The starting design is an antibody Fv that sits across several strands and loops of a bacterial MmcQ/YjbR family protein, a predicted DNA-binding protein.

Target: MIDDEVAARLRDICLGLPETEEQPFGGHTAPSFRVRGKLFVMTSEDGRSMTFKAGPGVQEALVGSQPERFFVPPYVGAKGWVGAWLTAVHDWDELDELIRDSYRLVAPRRLAALLDG

Starting design: VH: EVQLVQSGAEVKKPGSSVKVSCKASGGSSSDYADSWVRQAPGQGLEWMGVIYHRNGKTNYAQKFQGRVTITADESTSTAYMELSSLRSEDTAVYYCARMFNLGGFNYIEYWGQGTLVTVSS VL: NFMLTQPHSVSESPGKTVTISCTRSSGKIDSNAVQWYQQRPGSAPTTVIYEYDERASGVPDRFSGSIDSSSNSASLTISGLKTEDEADYYCQSIDSSKNILVFGGGTKLTVL

A model of the two together, with the target as the first chain:
């Protein structure tokens, strides 16, 4: 089960973005986040990891440079998604930026532009 | 790669039951759910229900509630759909459909080959 | 429950482009992801598009998906039509309030 403080932090970041929703489905209770129906962040049921969509080359760069923090998730990894371990010590500023980039990749351009001002 | 292999065609009488199996190659995964979808001759696809492998929970379309039972045997990587009180309008091809179900992704990734069930007197 | 409405049939010549619409009857098209399936005659369906516009593995880039919020619809577009594209196409979404799958009625594509 995801740590309450970690879940609160993820919700603060994800639900602070324009027109986002947290929508559980299919017997999963772990947080997952969508913008206009498209998934941009999901978490594992055991609370140990989160996944996000990444741009070209980013998966390889993150996993190659920091393999103890990032991994290629099963199934969705082939589609460019990246897993991040949610350990007790973590760089939330970096995760915030990665989450925002995932949002930009899936959100309508009008909404993505709101992140830039 | 996952393959879904279903049991063979069946001919049934009205009022009886049918149980169709769907065996997955490569074993079961908690990241999947299995839906059952049928297609009457010349008709479209009709969703019947689903089983989620992580927790064994099921959900059924209202039309089939009370007549359909979906189960799974994880030791054999096999899902089952049983439809009771068969009528002639239940004549259809029945598909198992494996849904990728990880963290909010919910789409059918693999389809079985289909099982024709014919209900006639 | 909402319904997904597709045209009954569409046809077009090899090499041309066709678009198949999928209109949602209530609620917004962008509230629940839309998938597209291809079913060739005598065969099981296969997934071609998921999450509105993502291609399934092995699906050529001449298949694409889109949505139009103003018409409350999703669309499957096939460019460079080939005779093997002749099939029935189904859209599908999820009614997350009831945890059920909803299929469109299907569109028969004829390649002449």
């Amino acid at each position: 089960m995801i740590d309450d403080e970690v879940a609160a932090r993820l919700r603060d970041i994800c639900l602070g973005l324009p027109e986002t929703e947290e929508q559980p489905f299919g017997g999963h209770t772990a947080p997952s986040f969508r913008v206009r129906g498209k998934l941009f962040v999901m978490t594992s049921e055991d609370g140990r990891s989160m996944t996000f969509k990444a741009g070209p080359g980013v998966q390889e760069a993150l996993v190659g440079s920091q393999p103890e923090r990032f991994f290629v998730p099963p199934y969705v990894g082939a589609k460019g998604w990246v897993g991040a371990w949610l350990t007790a010590v973590h760089d939330w500023d970096e995760l915030d930026e990665l989450i925002r980039d995932s949002y930009r990749l899936v959100a309508p351009r009008r909404l993505a532009a709101l992140l830039d001002g | 790669e996952v393959q879904l292999v279903q049991s063979g065609a069946e001919v049934k009488k009205p009022g009886s039951s049918v149980k169709v199996s769907c065996k997955a190659s490569g074993g079961s995964s908690s990241d999947y759910a299995d839906s059952w979808v049928r297609q009457a001759p010349g008709q479209g696809l009709e969703w019947m229900g689903v089983i989620y492998h992580r927790n064994g929970k099921t959900n059924y379309a209202q039309k089939f509630q009370g007549r359909v039972t979906i189960t799974a045997d994880e030791s054999t990587s096999t899902a089952y759909m049983e439809l009771s009180s068969l009528r002639s309008e239940d004549t259809a091809v029945y598909y198992c459909a494996r849904m990728f179900n990880l963290g909010g992704f919910n789409y059918i990734e693999y389809w079985g080959q289909g099982t024709l069930v014919t209900v006639s007197s | 429950n909402f319904m997904l409405t597709q045209p009954h049939s569409v046809s077009e010549s090899p090499g041309k482009t066709v678009t198949i619409s999928c209109t949602r009857s209530s609620g917004k098209i962008d509230s629940n992801a839309v998938q597209w399936y291809q079913q060739r005659p005598g065969s099981a369906p296969t997934t071609v598009i998921y999450e509105y516009d993502e291609r399934a593995s092995g699906v050529p880039d001449r298949f694409s998906g889109s949505i139009d919020s103003s018409s409350n619809s999703a669309s499957l577009t096939i460019s460079g039509l080939k005779t093997e594209d002749e099939a029935d196409y189904y859209c599908q979404s999820i009614d997350s309030s009831k945890n059920i799958l909803v299929f469109g009625g299907g569109t028969k594509l004829t390649v002449l």

All structures and outcomes here are computed, with each verdict coming from a modelled interface rather than an assay. Binder residues are marked HC (heavy chain) or LC (light chain), and unmarked residues belong to the target. Numbering runs sequentially along each chain.

In CDR-H3, HC Phe100 rests on Tyr75, HC Phe105 lies against Leu39, Met42, Val76 and Trp81, and the HC Gly104 backbone hydrogen-bonds to Arg34. Acidic LC residues pair with Arg34, Arg36, Lys38 and Lys53, while CDR-L3 covers Phe25.

The first design carries LC Tyr52Trp, at a CDR-L2 position that lies against Gly37 and Lys38. After this mutation, the binder is predicted to hold the target far more loosely than the starting design does. No reliable pose emerges, so the idea that the indole is too bulky here remains a guess. The tyrosine stays.

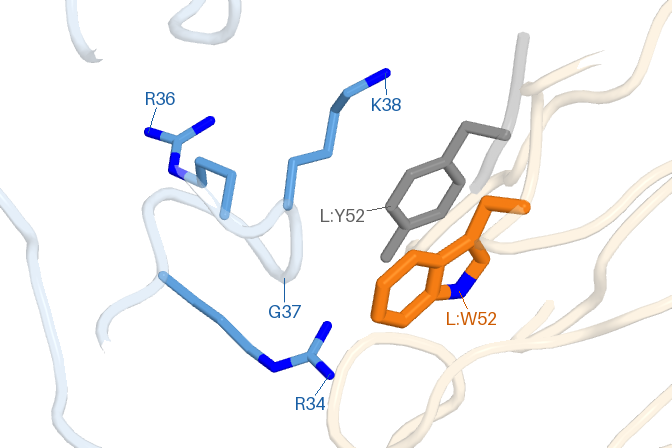
LC Tyr52Trp near Gly37 and Lys38, with the old side chain gray, the new one orange and target residues blue. Here and below, any dashes link polar atoms that lie close in one sampled model; a bond that most other predictions lack is treated as absent in the text.

Next is HC Leu102Tyr in CDR-H3, where the leucine only grazes His28 and Met42. In summary, it is a large predicted improvement, and this design becomes the running best. The tyrosine settles against Met42, Pro74, Tyr75 and Val76, and HC Asp31 gains a hydrogen bond to Tyr75. The longer, flat side chain probably covers a hydrophobic surface that leucine cannot span.

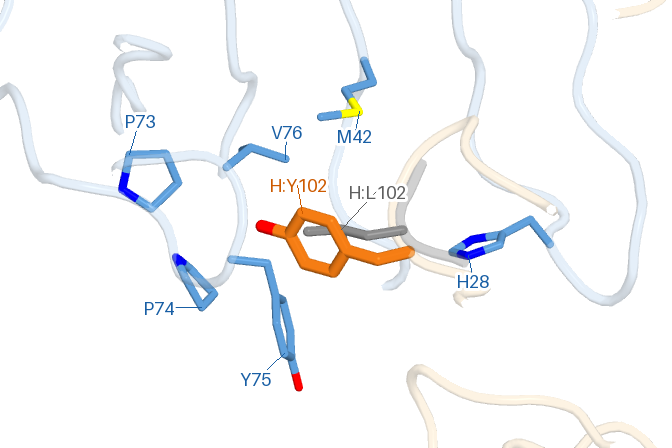
HC Leu102Tyr with Met42, Pro74, Tyr75 and Val76.

HC Tyr52Trp, HC Tyr102Asp and HC Phe105Tyr change three rings, which touch Gly26 and Gly27, the Tyr75 loop, and the Leu39 patch respectively. Against the running best, the combination likely loses on binding by a wide margin. The tryptophan adds a hydrogen bond to the Gly26 backbone and HC Tyr105 keeps the existing packing, but the aspartate merely brushes Glu45. Uncovering the Tyr75 loop is a plausible cost, though it is not isolated.

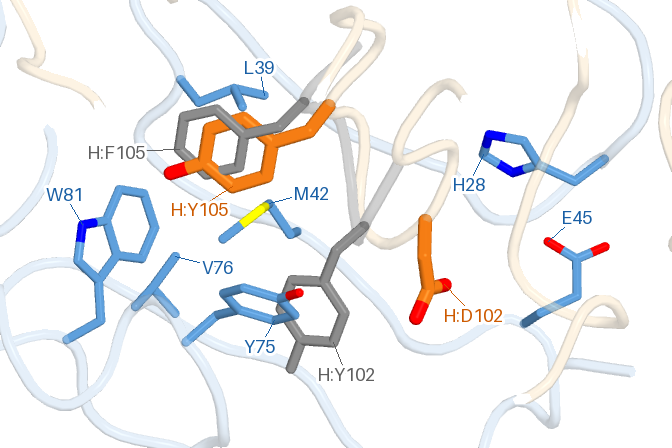
HC Phe105Tyr and HC Tyr102Asp with Leu39, Met42, Glu45 and Tyr75.

HC Tyr102Leu takes the ring off that same loop, while LC Ile94Asp replaces a side chain resting on Phe25. After both mutations, the binder is expected to hold on much more loosely than the running best. The leucine reaches only Tyr75 and the aspartate finds no stable partner, suggesting lost nonpolar contact at both sites.

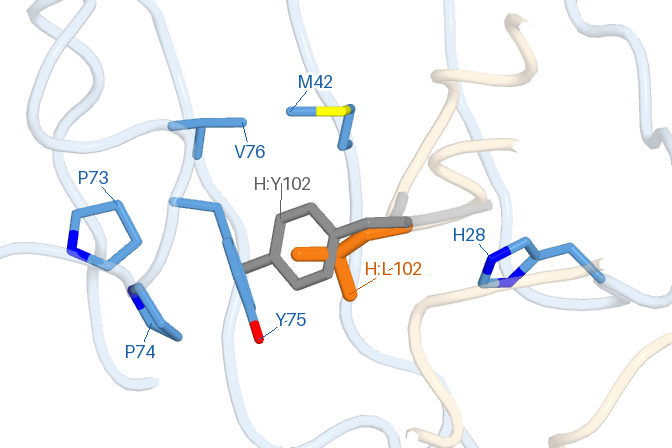
HC Tyr102Leu with Met42, Pro74, Tyr75 and Val76.

Another design combines HC Tyr102Leu with HC Asp31Tyr and LC Ala56Pro. Both original HC residues contact Tyr75, whereas the alanine has no consistent contact. The computed verdict is a large setback. The binder cannot be placed with confidence, so there are no contacts to apportion the blame.

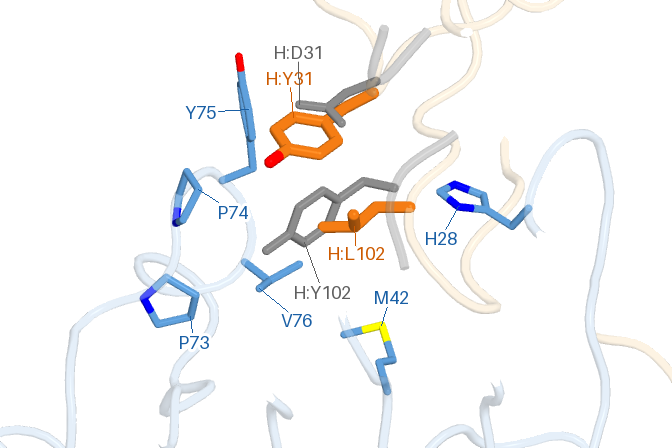
HC Tyr102Leu and HC Asp31Tyr around Pro74, Tyr75 and Val76.

HC Tyr32His alters a residue that skims Tyr75, and LC Ile94Glu alters the one on Phe25. Against the running best, the pair likely ties on binding, and neither is kept. The histidine makes no lasting contact and the glutamate just reaches Phe25 and Gly26, while HC Asn106 picks up Gly26. Neither original side chain seems essential.

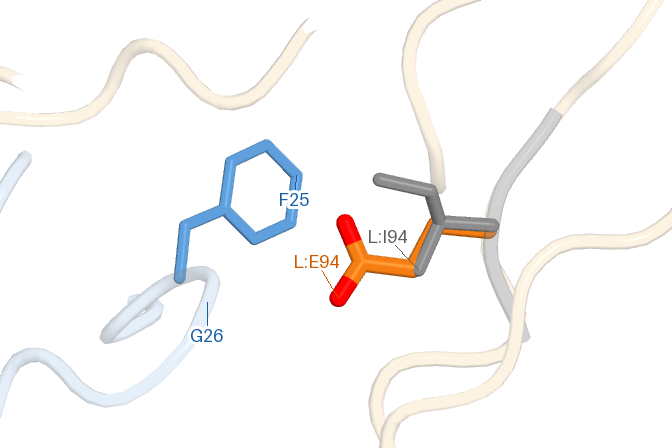
LC Ile94Glu beside Phe25 and Gly26.

HC Phe100Leu, LC Ile94Gln and LC Asn99Glu come together, replacing residues that respectively lean on Tyr75, lean on Phe25, and lightly touch Phe25 and Gly26. After these mutations, the binder is predicted to hold on more tightly than the running best, and all three carry forward. The leucine still meets Tyr75, and neither new LC side chain has a steady partner. Elsewhere, Lys79 trades its hydrogen bond with LC Tyr50 for a salt bridge to LC Glu54 and a hydrogen bond to the LC Arg55 backbone. The gain may therefore be indirect, and no single mutation can claim it.

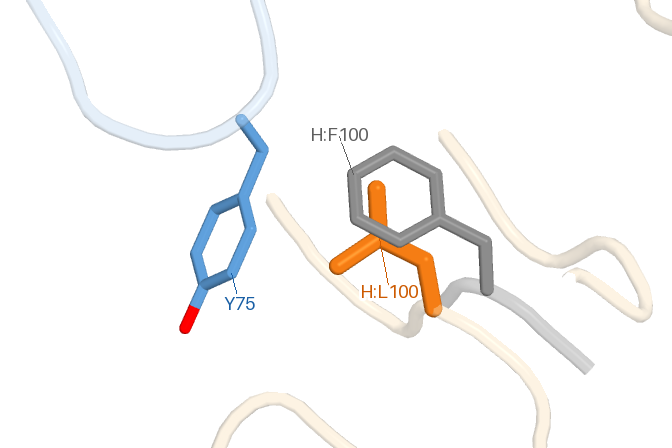
HC Phe100Leu beside Tyr75.

HC Arg54Asn shortens a side chain lying against Glu45, and HC Gly104Gln adds one where the backbone bonds to Arg34. In summary, the pair is a large predicted setback. The asparagine loses Glu45, and the glutamine contacts Ser32 and Leu39 without retaining the Arg34 bond. Either loss could matter.

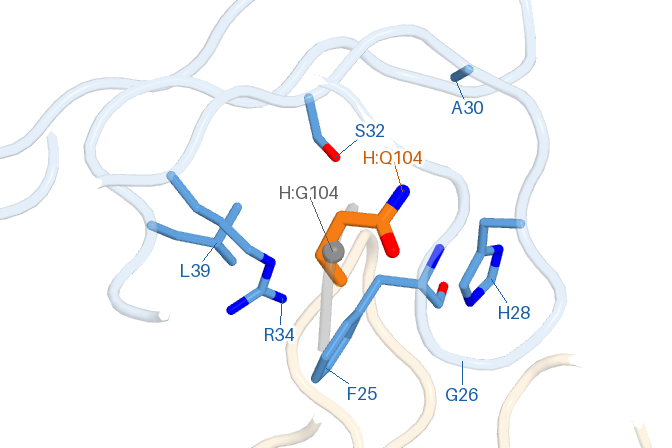
HC Gly104Gln with Ser32, Arg34 and Leu39.

HC Asp31Glu lengthens the hydrogen-bond partner of Tyr75, while HC Tyr102Leu removes the ring now seated on Pro74 and Tyr75. Against the running best, this design likely loses heavily on binding. Both new residues touch Tyr75, but the hydrogen bond and the Pro74 contact are gone, so simply touching Tyr75 appears insufficient.

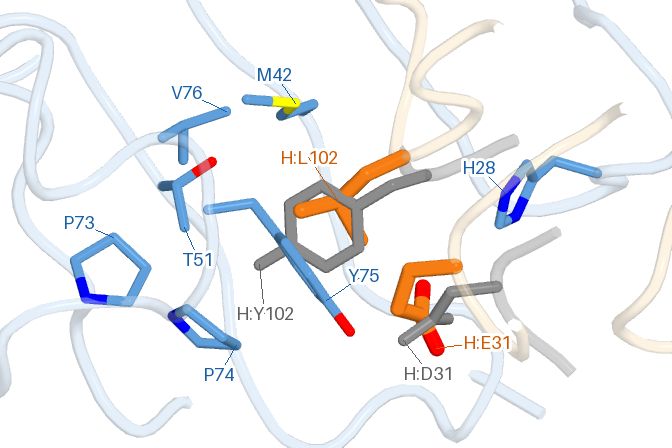
HC Tyr102Leu and HC Asp31Glu near Pro74 and Tyr75.

HC Tyr102Leu then appears alone, at the same seat on Pro74 and Tyr75. After this single mutation, the modelled binder holds on far more loosely than the running best. Leucine keeps Tyr75 but misses Pro74. This isolates the tyrosine's value and suggests that its removal could explain much of the loss in the earlier combinations.

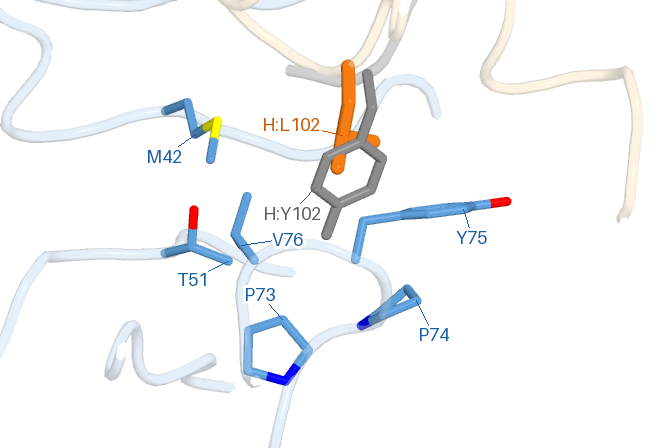
HC Tyr102Leu with Met42, Pro74 and Tyr75.

HC Leu100Lys and HC Tyr102Val replace two neighbours of Tyr75, and LC Tyr50Arg changes a framework residue in glancing contact with Lys79. The prediction amounts to a large setback. With no trustworthy pose, I can only suspect lost packing, and perhaps repulsion between the new arginine and Lys79.

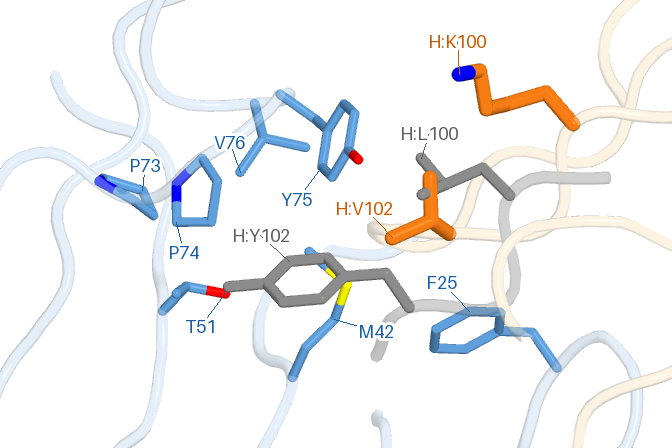
HC Tyr102Val and HC Leu100Lys around Pro74 and Tyr75.

HC Phe105Leu trims the side chain on Leu39, Met42 and Val76, and LC Asp30Thr removes the charge paired with Arg36. Against the running best, the pair likely wins on binding, and both are kept. The leucine retains only Leu39, the threonine lies against Arg36 and Gly37, and LC Glu54 loses its bridge to Lys38. These contacts do not readily explain the gain, but neither the ring nor the Arg36 salt bridge seems required.

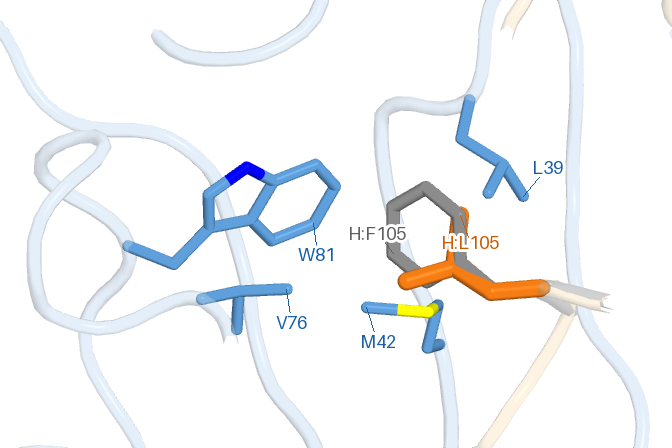
HC Phe105Leu with Leu39, Met42, Val76 and Trp81.

HC Gly104Gln returns with LC Asp53Gln, altering the backbone partner of Arg34 and the salt-bridge partner of Lys38. After these mutations, the binder is expected to hold on far more loosely than the running best. LC Gln53 still hydrogen-bonds to Lys38, but HC Gln104 gives up Arg34 for Gln23, Pro24 and Ser32. The pose shifts, shedding contacts with Glu45 and Phe25. Crowding and the lost charge pair may both contribute.

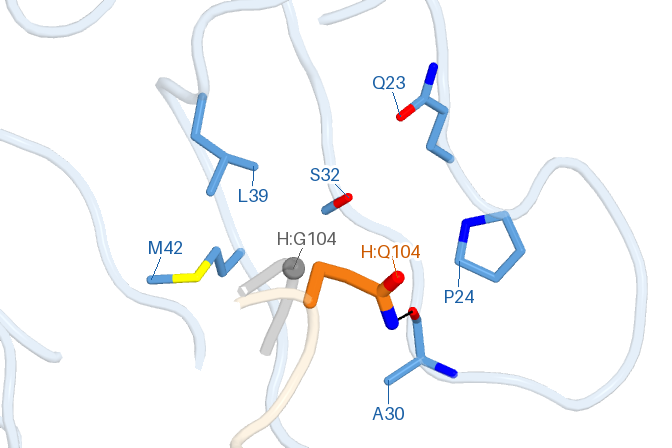
HC Gly104Gln with Gln23, Pro24 and Ser32.

HC Arg54His, HC Tyr102Trp and HC Gly104Tyr change the residues facing Glu45, the Tyr75 loop and Arg34 respectively. In summary, they are a large computed setback. The tryptophan covers Met42, Pro74, Tyr75 and Val76, but the histidine loses Glu45, and HC Tyr104 exchanges the Arg34 bond for contacts with Gln23, Ala30 and Ser32. Those two changes may be the trouble, so tryptophan's own merit stays unresolved.

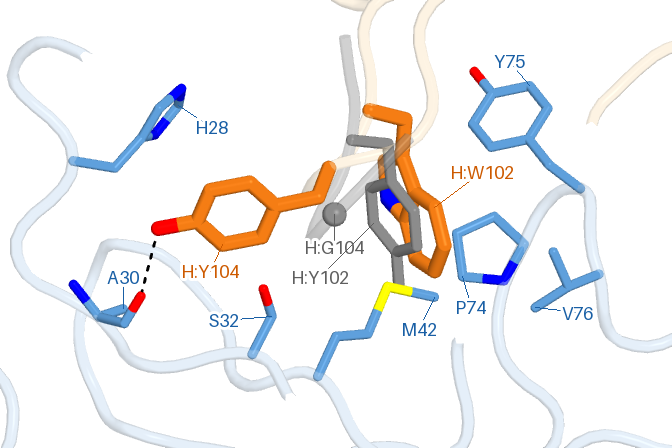
HC Gly104Tyr and HC Tyr102Trp with Ala30, Ser32, Pro74 and Tyr75.

HC Tyr102Asp replaces the ring on Pro74 and Tyr75, LC Glu54Asp shortens the acid bridging Lys53 and Lys79, and LC Arg55Asp changes a residue whose backbone bonds to Lys79. Against the running best, the set likely loses a great deal on binding. The backbone bond survives, but the Pro74 contact and both salt bridges disappear. Aspartate seems too short to reach the lysines properly and too small and polar to replace the ring.

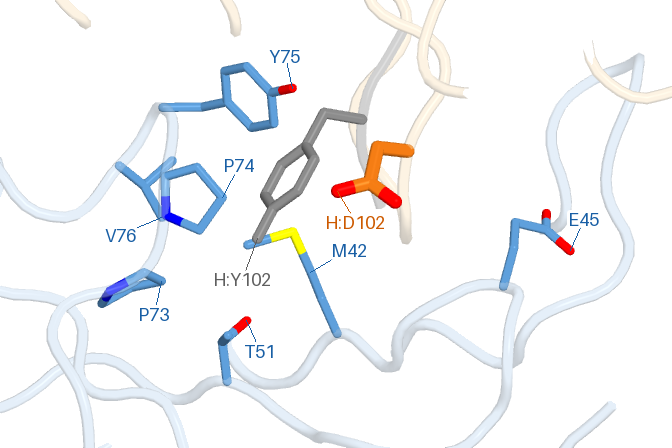
HC Tyr102Asp with Met42, Pro74 and Tyr75.

HC Gly104Arg, LC Tyr52Lys and LC Gln94Val replace residues that contact Arg34, Gly37 and, by now, Phe25. After these mutations, the binder is predicted to hold on much more loosely than the running best. The arginine keeps the backbone bond to Arg34 and adds hydrogen bonds to His28 and Ala30, the lysine lies against Lys38, and the valine retains Phe25. Despite the added contacts, two new positive charges near an already basic surface may be costly.

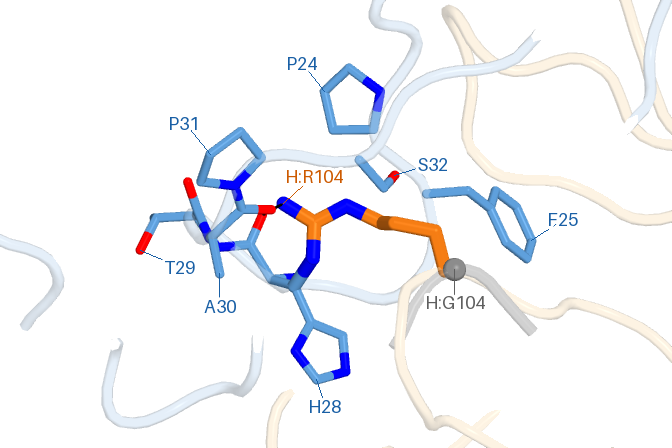
HC Gly104Arg with Pro24, His28, Ala30 and Ser32.

The best design overall carries HC Phe100Leu, HC Leu102Tyr and HC Phe105Leu, together with LC Asp30Thr, LC Ile94Gln and LC Asn99Glu. Its interface is confidently modelled, and it is predicted to bind far better than the start.

Final design: VH: EVQLVQSGAEVKKPGSSVKVSCKASGGSSSDYADSWVRQAPGQGLEWMGVIYHRNGKTNYAQKFQGRVTITADESTSTAYMELSSLRSEDTAVYYCARMLNYGGLNYIEYWGQGTLVTVSS VL: NFMLTQPHSVSESPGKTVTISCTRSSGKITSNAVQWYQQRPGSAPTTVIYEYDERASGVPDRFSGSIDSSSNSASLTISGLKTEDEADYYCQSQDSSKEILVFGGGTKLTVL

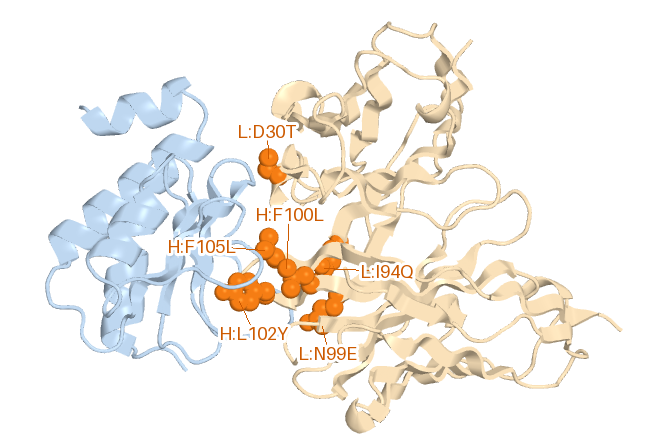
The final complex, with the target pale blue, the binder pale orange and the mutated side chains as orange spheres.

The predictions most clearly favor tyrosine at HC 102, spanning Pro74 and Tyr75, with HC Asp31 and a hydrophobic residue at HC 100 also engaging Tyr75. Leucine at HC 102 is much poorer, and designs with valine or aspartate there also fare badly. The predictions also favor glycine at HC 104, its backbone bonded to Arg34. Every design with a side chain there falls well behind, although each carries other mutations. Leucine appears sufficient at HC 105 against Leu39, and LC 30 and LC 94 can accept neutral polar residues.

Along the target's basic surface, the favored design keeps CDR-L2 acidic: LC Glu51 pairs with Arg34, LC Asp53 with Lys38, and LC Glu54 with Lys53 and Lys79. Tryptophan at LC 52 is disfavored on its own. On the weaker evidence of combined mutations, the predictions also argue against shortening LC Glu54, neutralizing LC Asp53, adding positive charge nearby, or giving up the contact between HC Arg54 and Glu45.